# Substitutions in a nanobody against a bacterial DNA alkylation repair protein

The starting design was a 125-residue nanobody (VHH) modelled against a bacterial DNA alkylation repair protein, or possibly one domain of it. All structures and binding effects here are computed predictions, and none was measured in an experiment.

Target sequence: MQLEEVMQQLEKYGTEQNRKTFKNHGAKEPLFGVSFANLKLLKKKIKKNHDLANSLWETKNMDAMTLATMILDPKKLTSEQLNRWVQQVDYY

Starting design: QVQLVESGGGVVQPGRSLRLSCAASGSLSNVLSIGWYRQAPGKQRELVASIFDETGYTNYADSVKGRFTISRDNSKNTMYLQMNSLKPEDTAVYYCYAFIYKILGGGGVMLNVYWGQGTQVTVSS

Modelled complex:
């Protein structure tokens, strides 16, 4: 699946109820409000794809960033990249 | 809330070894990765070693490869950093971390990071 396709699926899976819940826990836009179960369905279709994981992370969409961590290839993730991702999550 | 507690730091001479431990005070679930960071005075915090939960794959900073080994207890409640052939440049505060999927009400999920308090390692003659 390509980035555009995945973003369309994430948007389709999003719910206003989950968007409200995420924001109540401090999440910031952009986000769609995708459940973990639906993220796991996408993970199963995509499997491991590190290039797509990088593209998803760079959208800065909270659901896309979570999916990026689920499809990344640990062998291709550098210590520098992991450090940046951890810092971007921890900032809040 | 889970707390991570490091132990095993100290003052040692160059060439000696130390073993750091990191214990979770509560249940740690939905883990993406766990590992160790360090921060030397006046420097940025840097990743030292990590374990990815799904695959067990380990990653090391180039500066510690071949000298440091990260490992985890079968229970996943404790992890270790074996530090051999220590050098003065390894002097830093060492922090364990856990990068996790935090489950929310209604089936939602957010990324979250837990940090330990840190343990000092000083390598000096």
């Amino acid at each position: 699946m390509q980035l555009e396709e995945v973003m369309q699926q994430l948007e389709k899976y999003g719910t206003e109820q989950n968007r409200k819940t995420f924001k109540n826990h401090g999440a910031k836009e952009p986000l769609f409000g995708v459940s973990f179960a639906n993220l796991k369905l996408l993970k199963k279709k995509i499997k491991k794809n590190h290039d797509l994981a990088n593209s998803l992370w760079e959208t800065k969409n909270m659901d896309a960033m979570t999916l990026a961590t689920m499809i990344l290839d640990p062998k291709k993730l550098t210590s520098e990249q992991l450090n940046r991702w951890v810092q971007q999550v921890d900032y809040y | 809330q889970v707390q991570l507690v490091e132990s095993g730091g100290g003052v040692v001479q160059p060439g000696r070894s130390l073993r750091l431990s990191c214990a979770a005070s509560g249940s740690l679930s939905n883990v993406l990765s766990i590992g160790w960071y360090r921060q030397a005075p006046g420097k940025q915090r840097e990743l030292v070693a990590s374990i990815f939960d799904e695959t067990g794959y380990t990653n090391y900073a180039d500066s510690v490869k071949g000298r440091f080994t990260i490992s985890r207890d079968n229970s996943k409640n404790t992890m270790y950093l074996q530090m051999n052939s220590l050098k003065p440049e390894d002097t830093a505060v060492y922090y364990c971390y856990a990068f996790i999927y935090k489950i929310l009400g209604g089936g939602g999920v957010m990324l979250n990071v837990y940090w330990g308090q840190g343990t000092q390692v000083t390598v000096s003659s």

Residues are numbered sequentially along each chain, not by an antibody scheme. The binder's CDR3 covered a largely helical surface, with Y101 against target F36, T66, T69 and M70, and L111 against W57, T66, T69 and V89. In CDR2, F52 and Y57 met target P74, while E54 formed salt bridges with K43 and K48. Framework residues Y37, L47 and W115 lay along the target's S79 to D90 stretch.

Each design was compared with the parent sequence, meaning the best one so far. All substitutions were in the binder.

## G105→T

With G105→T in CDR3, predicted affinity stayed about the same. Glycine had grazed target N18 and T21, and threonine only brushed T21, adding no real packing. The starting design remained the parent sequence.

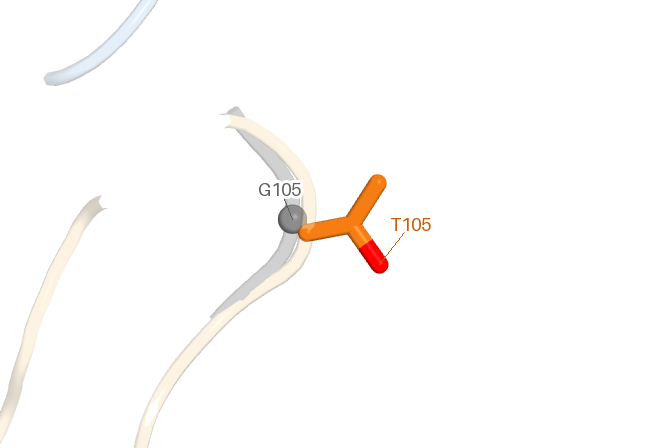
G105→T, with no target residue near enough to draw; close-ups show the old side chain in gray, the new in orange and target residues in blue. Throughout, dashed lines are the polar contacts of just the one model drawn; the text counts only contacts that most of the models share.

## Y57→F + F99→H

The design carrying Y57→F + F99→H ranked lower and was dropped. In CDR2, phenylalanine kept tyrosine's packing on target P74 and K75. In CDR3, F99 had rested on target L82, V86 and V89, whereas histidine reached only V86. A polar ring may suit this greasy patch poorly, though the missing hydroxyl at 57 could also have mattered.

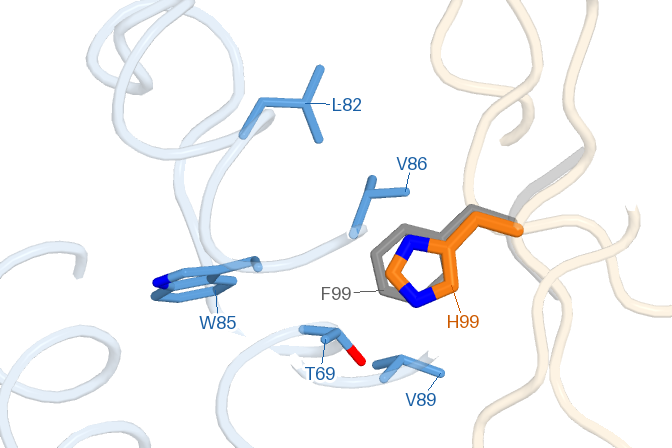
F99→H beside target L82, V86 and V89.

## L32→S + L111→F

Predicted binding was weaker with L32→S + L111→F, so neither was kept. The small, polar serine in CDR1 gave up most of leucine's contact with target T69. Phenylalanine at 111 also lost T69, meeting M65 instead. Thinner cover over T69 or an awkward fit for the ring could explain the result.

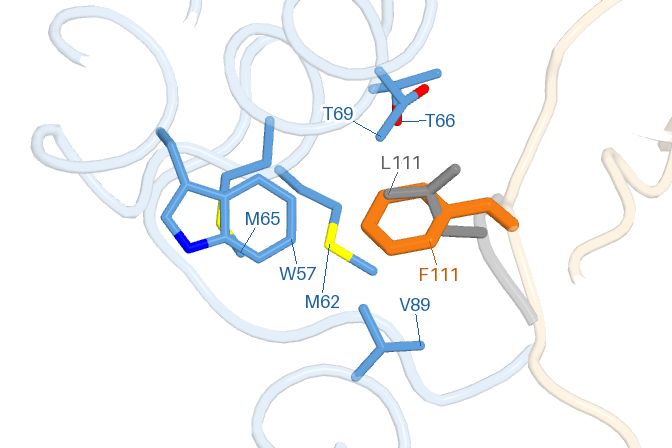
L111→F among target W57, M65, T66, T69 and V89.

## S33→I + G107→D

Predicted affinity rose with S33→I + G107→D, and this design became the parent sequence. In CDR1, serine had hardly reached target L82, but isoleucine packed against it, a natural hydrophobic pairing. In CDR3, aspartate kept glycine's backbone hydrogen bond with target F36, added one to N18 and rested on S35. Meanwhile, binder F52 traded target L82 for L72, and E54 lost its bridge to K48. Either substitution could have supplied the gain.

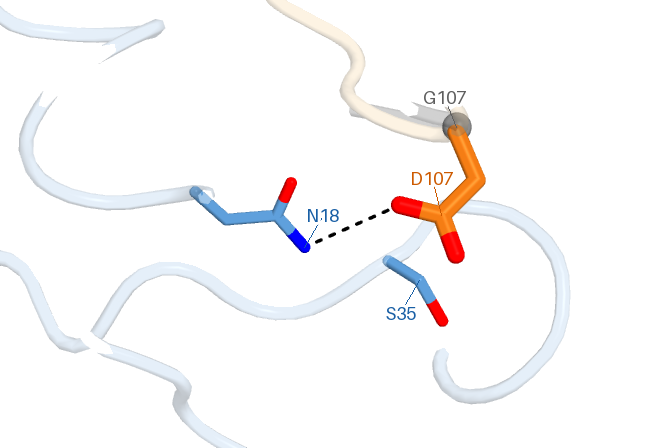
G107→D next to target N18 and S35.

## K102→A

K102→A left the ranking essentially unchanged and was not kept. Neither lysine nor alanine at this CDR3 position made lasting contact with the target.

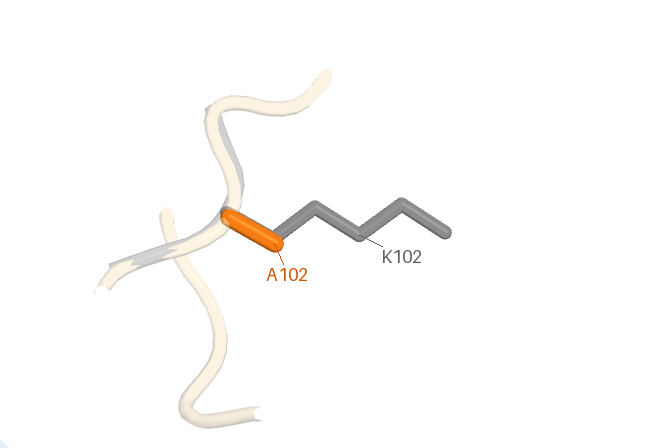
K102→A, with no target residue close enough to draw.

## I33→P + L104→Y

Predicted binding held steady with I33→P + L104→Y. Proline, also nonpolar, preserved the packing on target L82. In CDR3, leucine had touched target T21, F22 and H25, while tyrosine retained only H25. New contacts elsewhere, including binder V109 on target T66, may have compensated. The parent sequence stayed.

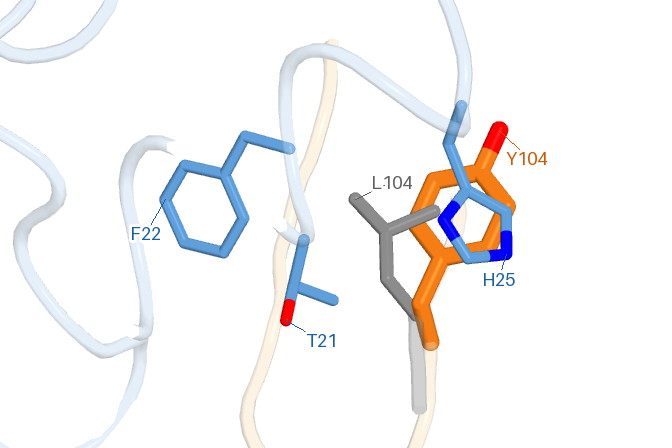
L104→Y near target T21, F22 and H25.

## G108→D + V109→A

The CDR3 pair G108→D + V109→A was expected neither to help nor to hurt, and was set aside. Aspartate packed on target N18, T21 and F22, where glycine had made only glancing contact, and alanine still reached F36 as valine had. Binder D107 exchanged its hydrogen bond to target N18 for one to the A37 backbone, so contacts were partly just redistributed.

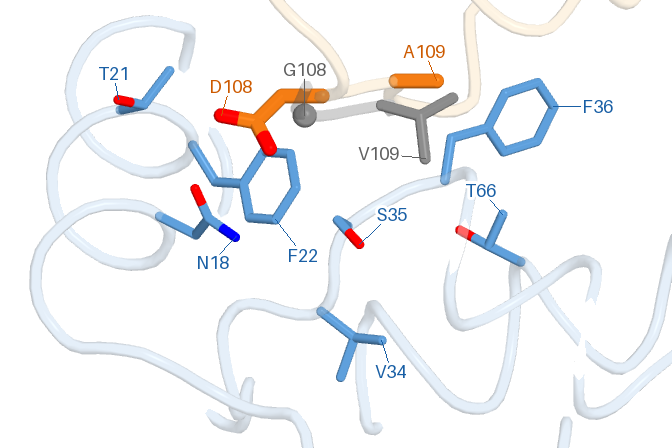
G108→D + V109→A with target N18, T21, F22 and F36.

## E54→D + L111→F

Predicted affinity fell sharply with E54→D + L111→F, and the design was discarded. Aspartate, one carbon shorter than glutamate, lost the salt bridge to target K43. Phenylalanine again swapped target T69 for M65, while binder Y37 and F99 lost their packing on V86 and V89, respectively. Its presence in both this and an earlier lower-ranked design suggested that the ring fit poorly, but it was never tested alone.

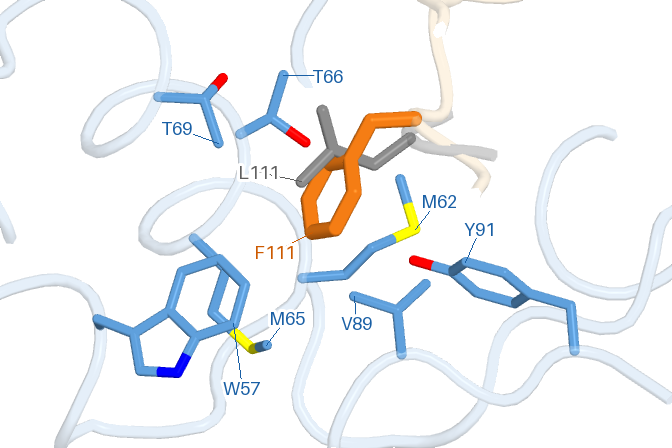
L111→F surrounded by target W57, M65, T66, T69 and V89.

## S50→R

S50→R in CDR2 made no clear difference to predicted affinity. Serine had only skimmed target L82, whereas arginine packed on it and hydrogen-bonded to S79 and the L77 backbone. Binder N59 lost its bonds to those same partners, so arginine seemed to take over an existing job. It was not retained.

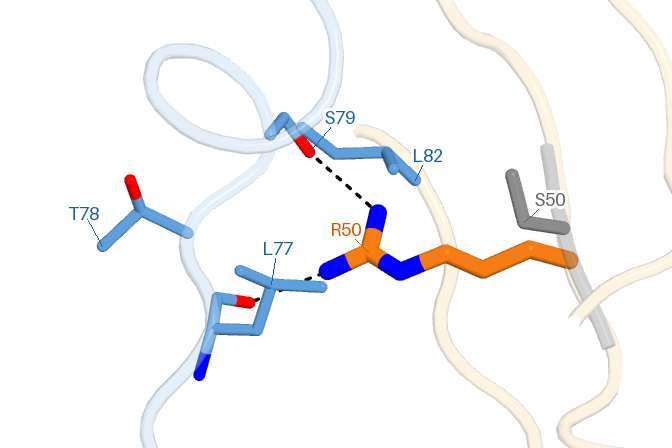
S50→R alongside target L77, S79 and L82.

## N59→G + Y97→H

N59→G + Y97→H ranked level with the parent sequence, which stayed in place. Glycine in CDR2 gave up asparagine's hydrogen bonds to target L77 and S79. Histidine at the base of CDR3 grazed V86, much as tyrosine had. The lost bonds may have been worth little, since water can also satisfy exposed polar groups.

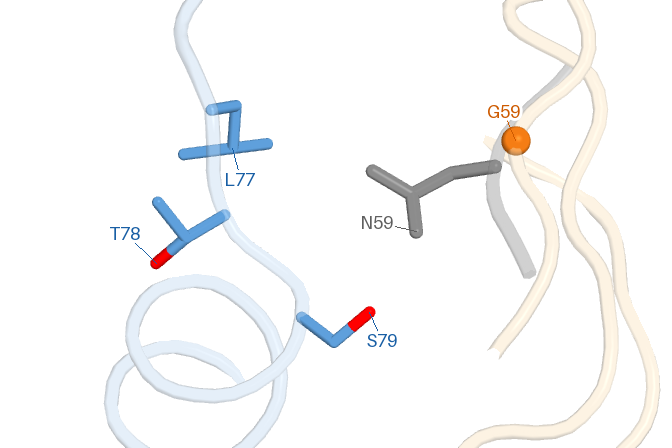
N59→G by target L77, T78 and S79.

## F52→W + Y57→Q

Predicted affinity decreased with F52→W + Y57→Q, and both were dropped. Tryptophan kept phenylalanine's contacts with target L72, P74 and L77, and glutamine kept tyrosine's with P74 and K75. Binder N59 lost its bond to S79, but that loss had been tolerated before. The contacts did not explain the decline.

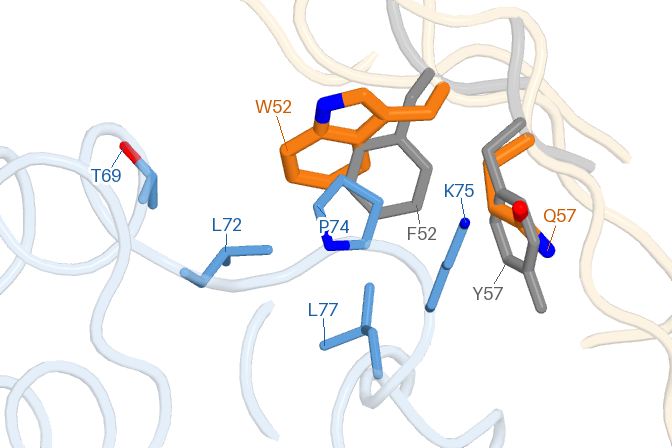
F52→W + Y57→Q against target L72, P74, K75 and L77.

## F99→V + N112→D

With F99→V + N112→D in CDR3, predicted binding was much as before, and the parent sequence stood. Valine lost phenylalanine's packing on target L82, V86 and V89, though binder Y97 settled onto V86. Position 112 only brushed V89 in either form. Compared with the earlier histidine design, this hinted that nonpolar character mattered more than size at 99.

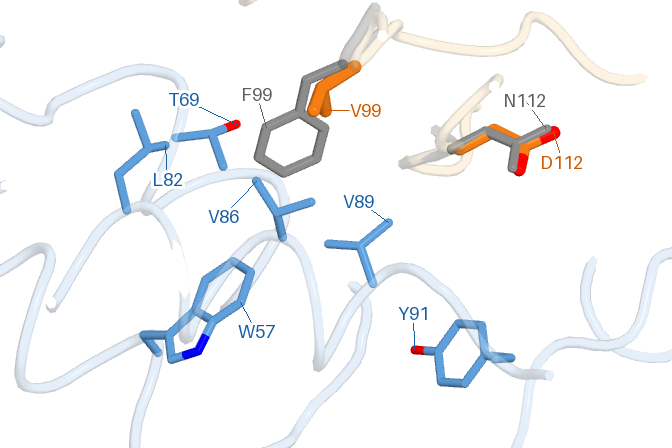
F99→V + N112→D near target L82, V86 and V89.

## G105→R + D107→N

G105→R + D107→N barely moved the ranking and was not carried forward. Arginine, like glycine, made only fleeting contact around target T21. Asparagine kept the backbone bond with F36 but lost aspartate's contacts with N18 and S35, suggesting that those were dispensable here.

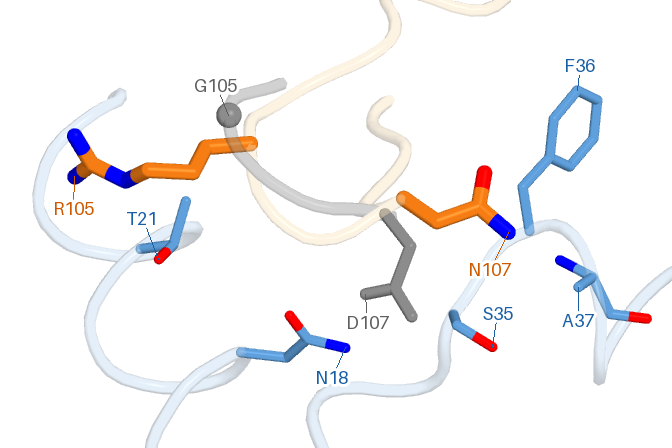
G105→R + D107→N with target N18, T21, S35 and F36.

## N30→T

Predicted affinity was about equal after N30→T in CDR1, so it was left out. Asparagine had just grazed target F36 and threonine made no lasting contact, leaving little at stake.

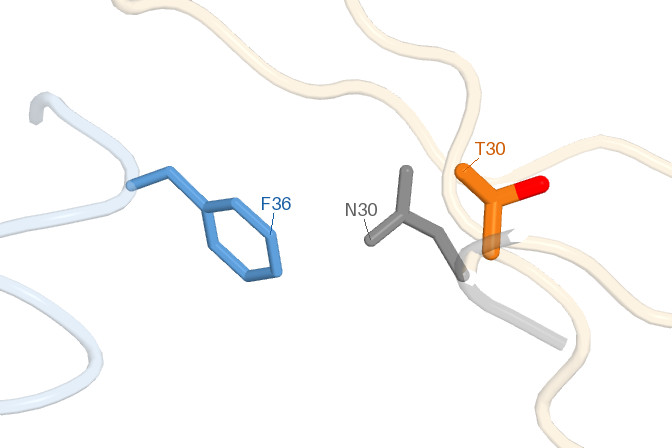
N30→T near target F36.

## T58→P

T58→P in CDR2 was expected to help, and it joined the parent sequence. Neither residue made steady contact with the target. Binder L47 gained packing on target N83, while N59 lost its bond to S79. Proline restricts the backbone and might have steadied the segment holding Y57 and N59, but the contacts alone did not account for the gain.

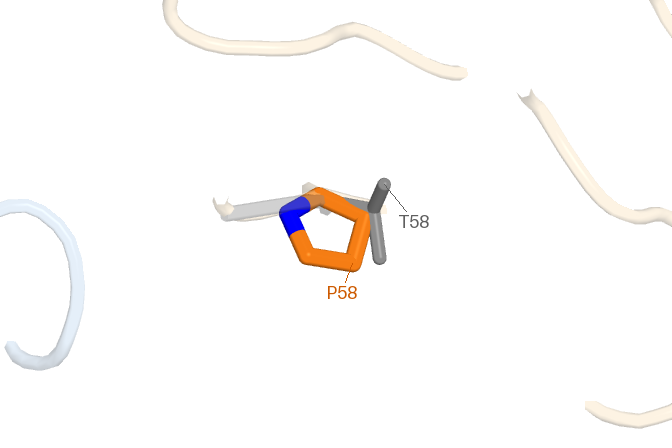
T58→P, with no target residue within drawing range.

## G108→T

The G108→T design ranked alongside the new parent sequence and did not replace it. Threonine firmed up glycine's light contact with target N18 and F22. However, binder I103 left target F36 and E54 lost its bridge to K43, possibly offsetting any benefit.

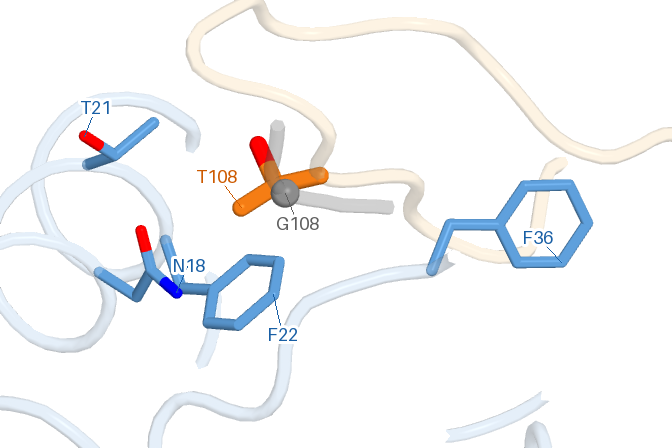
G108→T beside target N18, T21, F22 and F36.

## D53→I

D53→I in CDR2 had no appreciable effect on predicted binding and was not adopted. Neither side chain engaged the target. Binder F99 picked up target T69, and neighboring E54 again lost K43. That bridge was therefore unlikely to be the whole reason for the sharp fall with E54→D + L111→F.

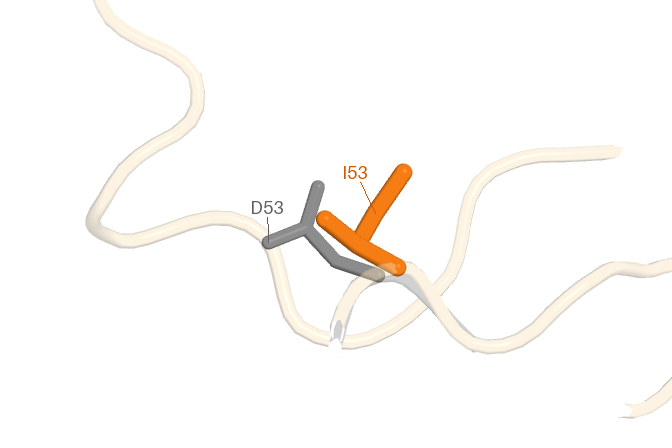
D53→I, with no target residue close enough to appear.

## F99→L + L111→P

Predicted affinity neither rose nor fell noticeably with F99→L + L111→P, and the parent sequence was retained. Leucine at 99 kept only a light touch on target V89. Proline at 111 lost W57 but held T66, V89 and, unlike phenylalanine, T69. Binder K102 and L104 formed new hydrogen bonds with target H25, perhaps making up for lost packing.

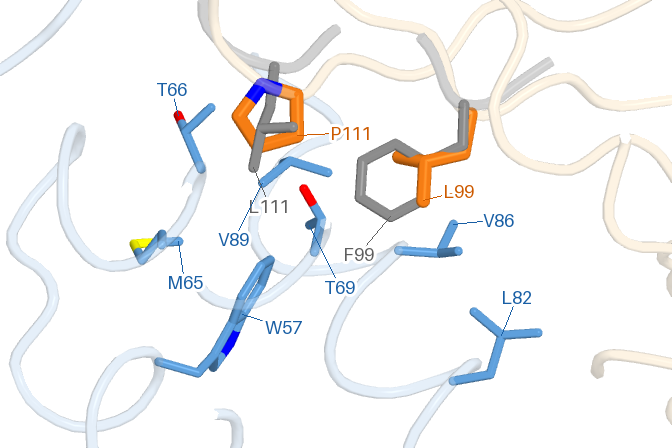
F99→L + L111→P among target W57, T66, T69, L82, V86 and V89.

## G105→T

On the updated parent sequence, G105→T again left predicted binding about the same. Threonine only skimmed target N18 and T21, little more than glycine had, and was not kept.

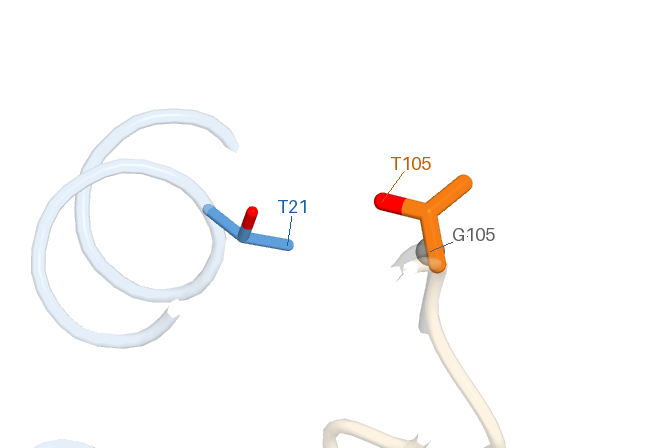
G105→T next to target T21.

## The final design

The best design carried S33→I + T58→P + G107→D. It ranked higher than the start, and its interface was modelled with confidence.

Final sequence: QVQLVESGGGVVQPGRSLRLSCAASGSLSNVLIIGWYRQAPGKQRELVASIFDETGYPNYADSVKGRFTISRDNSKNTMYLQMNSLKPEDTAVYYCYAFIYKILGGDGVMLNVYWGQGTQVTVSS

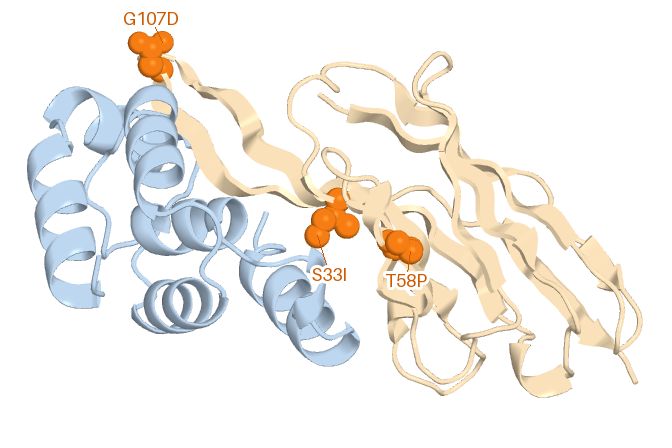
The final complex, with the target in pale blue, the binder in pale orange and side chains that differ from the start as orange spheres.

## What this target wants from a binder

The predictions favor nonpolar cover over the target's L82, V86 and V89, supplied by binder I33, F99 and V113 along with framework Y37, L47 and W115. Smaller nonpolar residues were tolerated at 99. Around target T66 and T69, they favor keeping L32 and a compact nonpolar residue at 111. Y101 also packed and hydrogen-bonded there, although it was never varied.

In CDR2, the favored arrangement is F52 and Y57 against target P74, proline at 58, and glutamate at 54 within reach of K43, though that bridge came and went. At 107, aspartate and asparagine both preserved the backbone bond with target F36. Added bulk at 50, 105 or 108 brought no predicted benefit.

The predictions argue most against phenylalanine at 111, especially together with aspartate at 54, and also against the pairs Y57→F + F99→H and F52→W + Y57→Q. Each warning rests on combined substitutions, so the cost of any single one remains uncertain.